The target is a bacterial putative addiction module antidote protein.

Target sequence: MPVREHRASDYLRTPEDVAAYLNAAVEEMEGDPRLLMKAFRNVAEAQGGVSALAREAGLDRVALSRSLSGRRAPRLDTLAKVAAACGVKLQFSA

Starting binder sequence: STVRVEVIDDNGNTLYYEFEPGIEKLGKSQVFMFKNIRVLDKDDNVLAERSSLLIVAKGDRLKISPKRVNGKKVSRKVAKQLVKALLSQ

Here is the predicted structure of the unmutated complex.
């Protein structure tokens, strides 16, 4: 049975679309940052894969893959580097 | 590619929503993305527009972000029609 190929990259291309998606993930995570890391994985797959993201972020590919797996809470510096590599900034609002 | 969806709002009025659609999984949720969303009346007057709107579906719950397109409310009734239209593709 064929699995329909998903073209995730159609929508996670521009910084505005990525930011909107990631902000939705922040609202859905309910304090679990591991869900946010899975959202970053989806962005990475849409933008050329984890290897390309690691190069852009200046991170080790294997370490980044582990961080994006959603099995453990990320380090804050890793999150900041990944966000920057995706063309978005971490910001707080009231 | 832009799609056009006819909806019936809470007052029974026919409106048209135009947008570039996307769908992504996020854990147990689905994120429906509506890029460059426009709300039009029957005469093609643009009533409201915004660069994006998202609807997050988790089970029977729909969370709409933002709840308005430039002042025009996106009710649960309208949101269900938009999601249904995308799922019927």
């Amino acid at each position: 049975m064929p699995v329909r190929e998903h073209r995730a990259s159609d929508y996670l291309r521009t910084p505005e679309d990525v930011a909107a998606y990631l902000n939705a993930a922040v609202e859905e995570m309910e304090g679990d940052p591991r869900l946010l890391m899975k959202a970053f994985r989806n962005v990475a797959e849409a933008q050329g894969g984890v290897s390309a993201l690691a190069r852009e972020a200046g991170l080790d590919r294997v370490a980044l893959s582990r961080s994006l797996s959603g099995r453990r809470a990320p380090r804050l510096d890793t999150l900041a580097k990944v966000a920057a590599a995706c063309g978005v900034k971490l910001q707080f609002s009231a | 590619s832009t799609v056009r969806v006819e909806v019936i709002d809470d007052n029974g009025n026919t409106l048209y929503y135009e947008f570039e659609p996307g769908i992504e999984k996020l854990g147990k949720s689905q994120v429906f993305m509506f890029k460059n969303i426009r709300v039009l009346d029957k005469d093609d007057n643009v009533l409201a527009e915004r660069s994006s709107l998202l609807i997050v579906a988790k089970g029977d719950r729909l969370k709409i972000s933002p709840k308005r397109v430039n002042g025009k409310k996106v009710s649960r009734k309208v949101a269900k029609q938009l999601v249904k239209a995308l799922l019927s593709q």

All structures and outcomes here come from computer prediction, not from laboratory measurement.

## Design 1

Substituting binder Glu24 to Arg is predicted to be damaging. In the starting design, our first reference, Glu24 lies against target Tyr21. With Arg, the model cannot place the binder reliably, so there are no new contacts to read. A longer side chain of opposite charge may fit this site poorly.

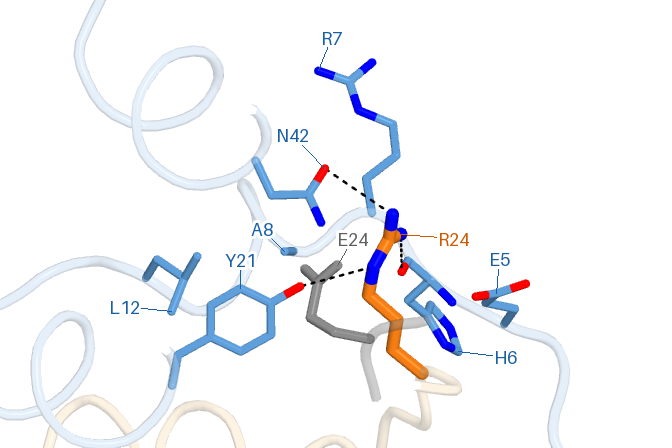
Binder Glu24 to Arg near target Tyr21, Leu12 and Asn42, with the old side chain gray, the new one orange and target residues blue. Here and below, any dashes link polar atoms that lie close in one sampled model; the description keeps to bonds found in a majority of the models.

## Design 2

With binder Glu20 to Asp, Lys35 to Arg and Val56 to Ala, predicted affinity decreases. In the reference, Glu20 grazes target Tyr11, Lys35 packs against that same residue, and Val56 rests on target Glu28. The substitutions preserve charge but alter reach and shape. No dependable pose emerges, and their effects cannot be separated.

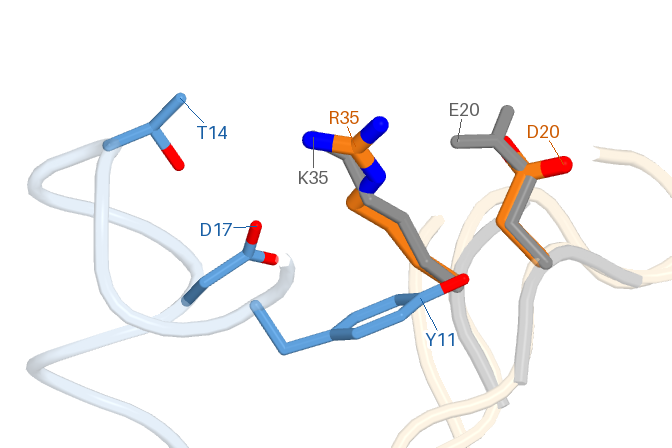
Lys35 to Arg and Glu20 to Asp, laid onto the reference pose near target Tyr11, Thr14 and Asp17.

## Design 3

Binder Met33 to Trp, Ser52 to Phe and Leu54 to Trp are together expected to hurt. Met33 originally meets target Tyr11, Leu54 covers target Ala20 and Tyr21, and Ser52 has no consistent partner. The new binding geometry is uncertain, but large, rigid rings may crowd a surface that smaller side chains already reach.

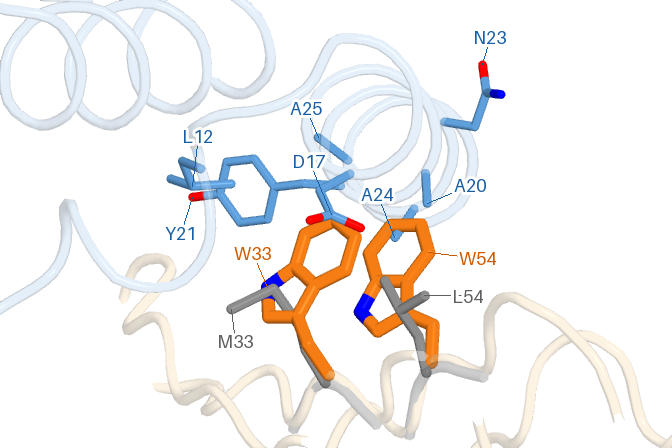
Leu54 to Trp and Met33 to Trp, laid onto the reference pose near target Leu12, Ala20 and Tyr21.

## Design 4

A binder carrying Ile23 to Asn, Ser29 to Lys and Arg61 to Phe is predicted to bind more weakly. In the reference, Ile23 makes a backbone hydrogen bond to target His6, while Ser29 brushes target Glu28 and Arg61 forms a salt bridge with it. Phe cannot supply that charge pairing, which is one possible cause, though the variant has no trustworthy pose to check.

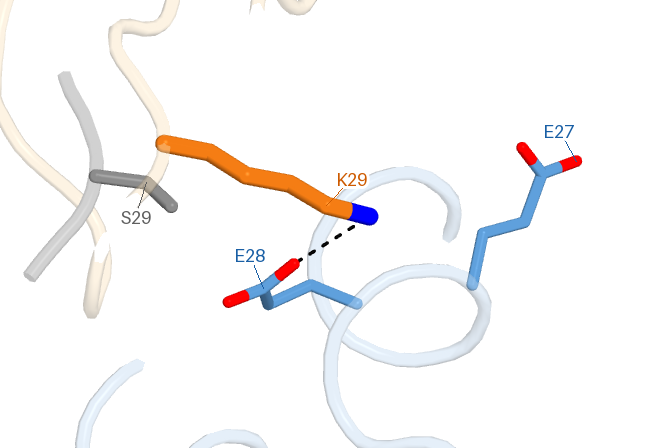
Ser29 to Lys beside target Glu27 and Glu28.

## Design 5

Combining binder Pro21 to Ala, Leu26 to Ile and Lys63 to Arg is predicted to be strongly advantageous. Leu26 contacts target Ala25, Leu35 and Ala39, whereas Ile26 lies along target Tyr21, Ala24, Ala25 and Glu28. Its branched side chain may suit this helical face, where small alanines leave room to approach.

Ala21 keeps the backbone hydrogen bond to target Tyr11, and Arg63 keeps the salt bridge to target Glu27. Elsewhere, binder Gly22 gains a backbone hydrogen bond to Tyr11, and binder Lys35 and Asn36 engage target Arg13. This design alone cannot apportion the credit. It becomes the reference.

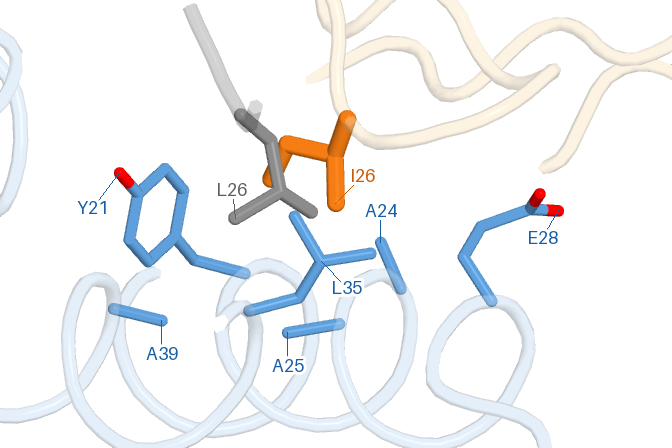
Leu26 to Ile among target Tyr21, Ala24, Ala25, Glu28 and Leu35.

## Design 6

Predicted affinity decreases sharply on reverting binder Ala21 to Pro, so Ala matters in this sequence context. Either residue bonds to target Tyr11 through its backbone, but neighboring binder Gly22 loses its own bond to Tyr11. Proline restricts backbone geometry and could shift its neighbor, although that lost bond need not explain the decline.

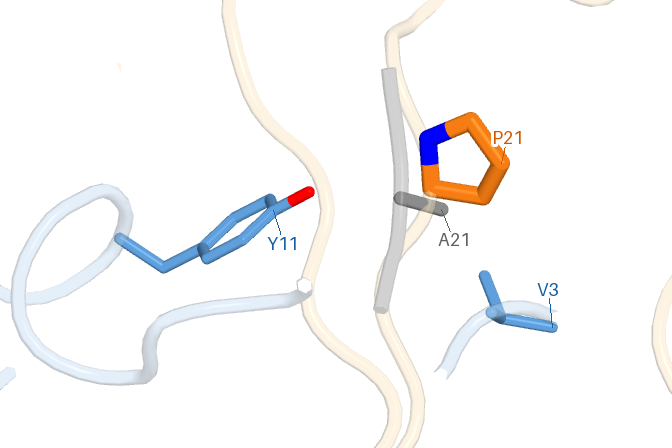
Ala21 to Pro near target Val3 and Tyr11.

## Design 7

Changing binder Lys72 to Val is expected to help. Neither residue makes lasting contact with the target from this loop, so the contacts do not explain the gain. This design is the new reference.

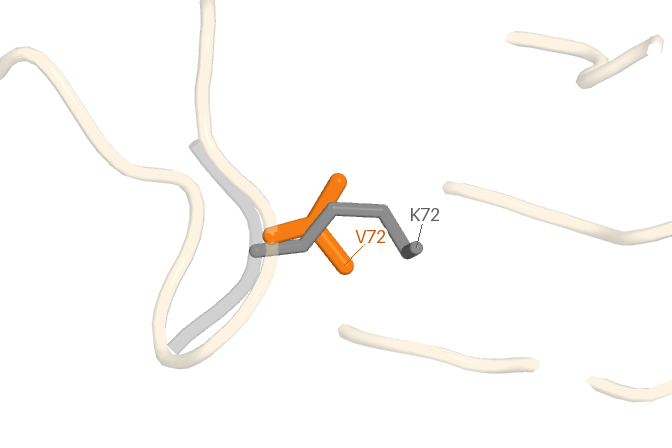
Lys72 to Val, with no target residue close enough to be drawn.

## Design 8

Binder Ile23 to Tyr, Met33 to Tyr and Leu53 to Tyr are jointly predicted to be very damaging. In the reference, Met33 sits against target Ala8 and Tyr11, while Ile23 and Leu53 only skim target Val3 and Asp17, respectively. The variant cannot be positioned with confidence. As in design 3, a ring may fit less well than flexible Met, but other substitutions again cloud the comparison.

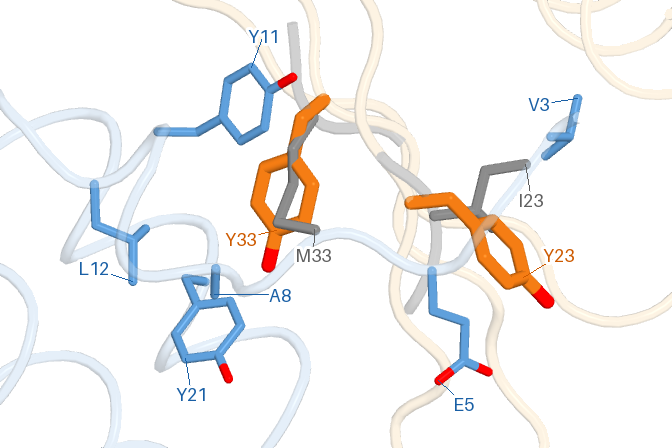
Met33 to Tyr and Ile23 to Tyr near target Val3, Ala8 and Tyr11.

## Design 9

With binder Lys35 to Gln, Ser52 to Gly and Leu53 to Val, the design is predicted to bind much more weakly. Lys35 packs against target Tyr11 and Arg13, despite sharing the latter's positive charge. Ser52 also touches Arg13 and hydrogen-bonds to target Asp17, which Leu53 just reaches. The new pose is unresolved, but Gly has no hydroxyl to offer Asp17, and such losses may outweigh any relief of charge repulsion.

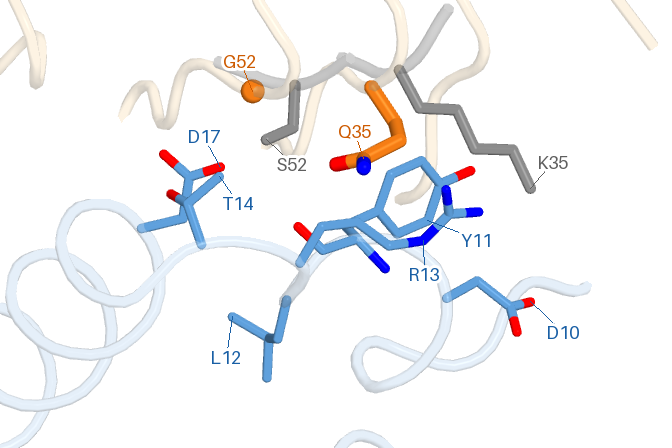
Lys35 to Gln and Ser52 to Gly near target Tyr11, Arg13 and Asp17.

## Design 10

Substituting binder Glu24 to Ile is expected to hurt considerably. In the current reference, Glu24 both packs against target Tyr21 and hydrogen-bonds to it. Ile loses the bond and contacts target Ala8, Leu12, Tyr21 and Asn42 as the pose shifts.

Binder Ile26 gains target Leu35, binder Val31 gains Tyr21, and binder Lys35 pairs with target Asp17. However, binder Gly22 releases target Tyr11, and binder Ile26 and Lys28 release target Glu28. Together with design 1, this suggests that Glu helps set the binder's position, and that extra hydrophobic contact does not compensate.

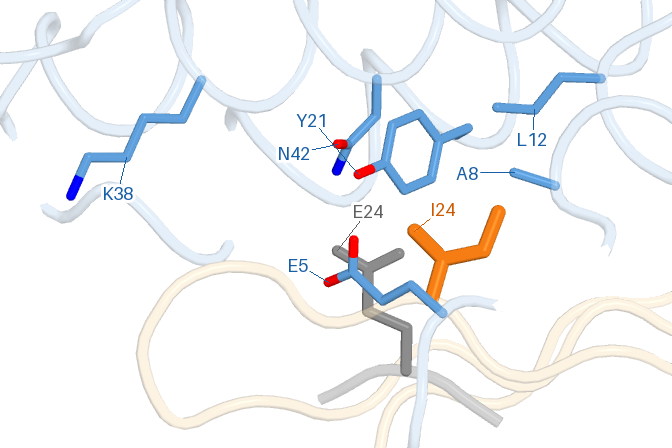
Glu24 to Ile among target Ala8, Leu12, Tyr21 and Asn42.

## Design 11

Predicted affinity decreases steeply with binder Ile23 to Ala, Ile26 to Val and Lys28 to Asp. Ile23 has only a glancing contact with target Val3, but Ile26 spans the target helix from Tyr21 to Glu28, and Lys28 makes a backbone hydrogen bond to Glu28. No reliable pose remains. Val may cover too little of the helix, and Asp may be repelled by Glu28.

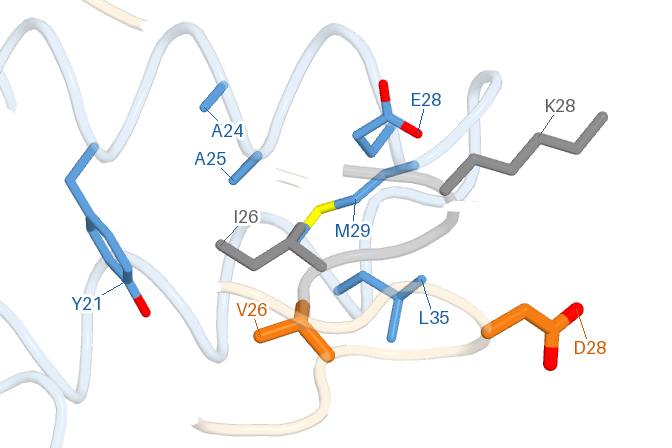
Ile26 to Val and Lys28 to Asp near target Tyr21, Ala24, Ala25 and Glu28.

## Design 12

The combination of binder Lys35 to Asn, Ser52 to Gln and Arg63 to Phe is predicted to be highly damaging. It alters the residues that meet target Tyr11, Arg13 and Asp17, and removes the positive charge paired with target Glu27. With the binder's placement uncertain, disruption at either site is plausible.

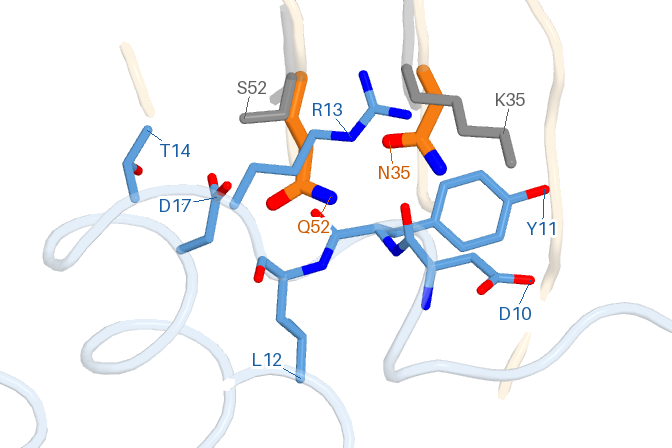
Ser52 to Gln and Lys35 to Asn, laid onto the reference pose near target Tyr11, Arg13 and Asp17.

## Design 13

Binder Ser52 to Arg, Val56 to Trp and Ser65 to Val give a design predicted to bind far more weakly. In the reference, Ser52 lies by target Arg13 and Asp17, Val56 rests on target Ala24, and Ser65 lightly touches target Glu16, Asp17 and Ala20. The model settles on no convincing arrangement. Arg could repel Arg13, and Trp could be too bulky against the helix.

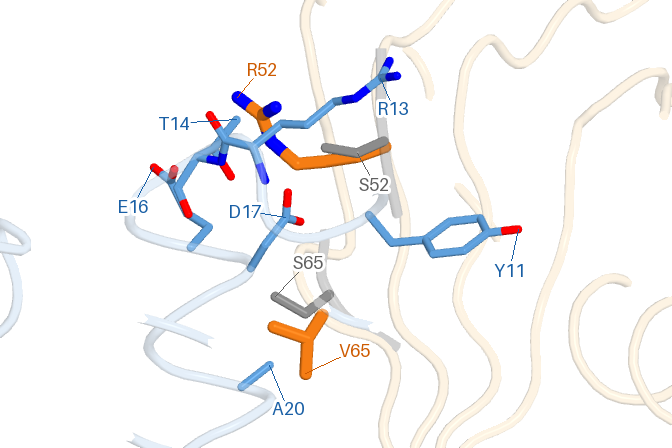
Ser52 to Arg and Ser65 to Val, laid onto the reference pose near target Arg13, Glu16 and Asp17.

## Design 14

On its own, binder Val56 to Ala is expected to hurt greatly. Val packs against target Ala24, whereas Ala hardly reaches it. Because the target's side chain is so small, the binder probably has to supply the volume that closes the gap. This substitution may also have contributed to the decline in design 2.

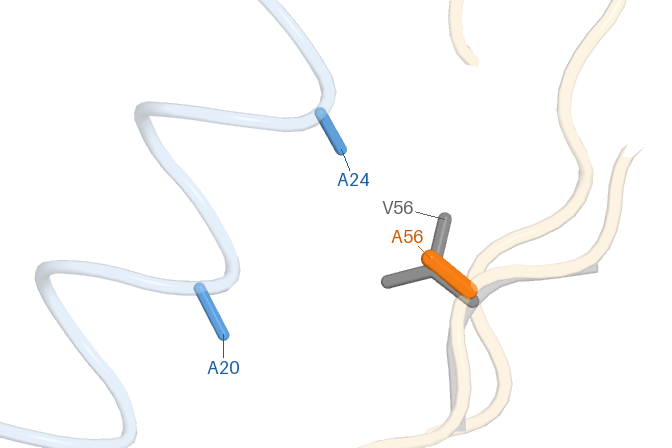
Val56 to Ala opposite target Ala20 and Ala24.

## Design 15

With binder Ile8 to Thr, Ala21 to Pro and Pro66 to Ala, predicted affinity increases. Positions 8 and 66 have no stable target contact before or after. Pro21 retains the backbone bond to target Tyr11, and binder Gly22 again loses its own. This time, binder Leu54 gains packing against Tyr11, and binder Ser65 gains a hydrogen bond to target Asp17.

Removing the neighboring Pro66 may free Ser65 to make that bond, though this substitution is not tested alone. The contrast with design 6 warns that the effect of Pro21 may depend on the surrounding sequence. This design becomes the reference.

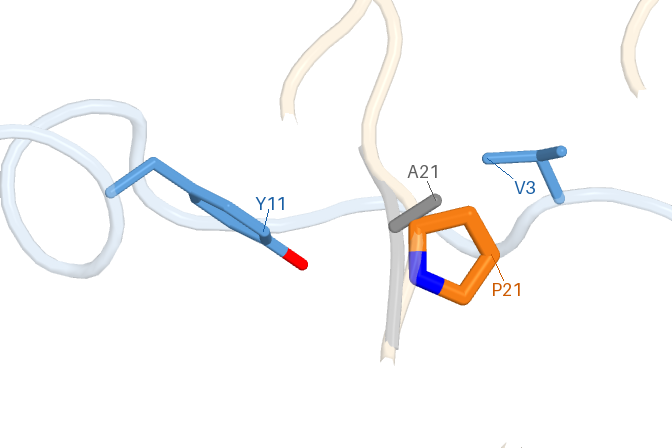
Ala21 to Pro beside target Val3 and Tyr11.

## Design 16

Binder Gly22 to His is predicted to be tolerated, with essentially no change. His packs against target His6 and Tyr11, which Gly only brushes. Binder Met33 gains target Leu12 and Tyr21, and binder Ser51 packs against target Arg13, but binder Leu54 loses Tyr11. The added contacts bring no clear benefit, so the reference stands.

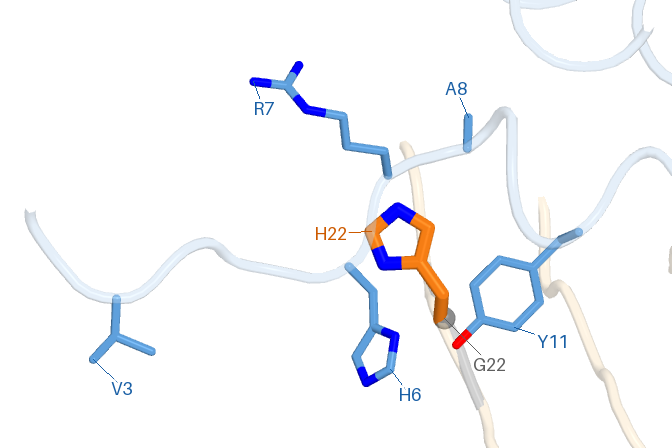
Gly22 to His near target His6 and Tyr11.

## What the predictions favor

Design 15 is the best overall, with a confidently modelled interface and much higher predicted affinity than the start. It carries Ile8 to Thr, Leu26 to Ile, Lys63 to Arg, Pro66 to Ala and Lys72 to Val.

Final binder sequence: STVRVEVTDDNGNTLYYEFEPGIEKIGKSQVFMFKNIRVLDKDDNVLAERSSLLIVAKGDRLRISAKRVNGVKVSRKVAKQLVKALLSQ

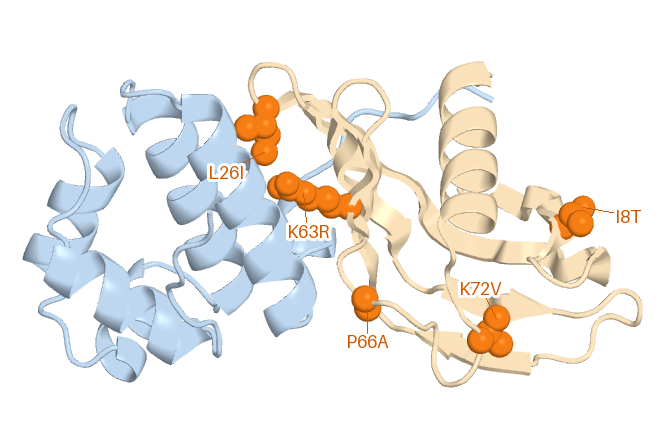
The final complex, with the target pale blue, the binder pale orange and side chains that differ from the start as orange spheres.

The predictions favor medium-sized hydrophobic side chains against the target's helices: binder Ile26 and Val56 at Ala24, Leu54 between Tyr11 and Tyr21, and Met33 at Ala8 and Tyr11. They also favor a hydrogen-bonding Glu at binder position 24, facing target Tyr21. The single substitutions give the most direct support to Glu24 and Val56.

Around this core, binder Lys58, Arg61 and Arg63 supply positive charge to the target's acidic Glu27 and Glu28 patch. Small polar residues complete the modelled interface, with binder Ser52 and Ser65 bonding to target Asp17, and binder Asn36 and Ser51 to target Arg13. Binder Lys35 packs against target Tyr11, which also bonds to the backbone of binder position 21.

The predictions argue against shrinking binder Val56 or replacing Glu24 with Arg or Ile. More tentatively, since these changes come in groups, they disfavor bulky aromatics at the packing positions, replacing Ser52 or Lys35, and removing positive charge opposite the target's glutamates.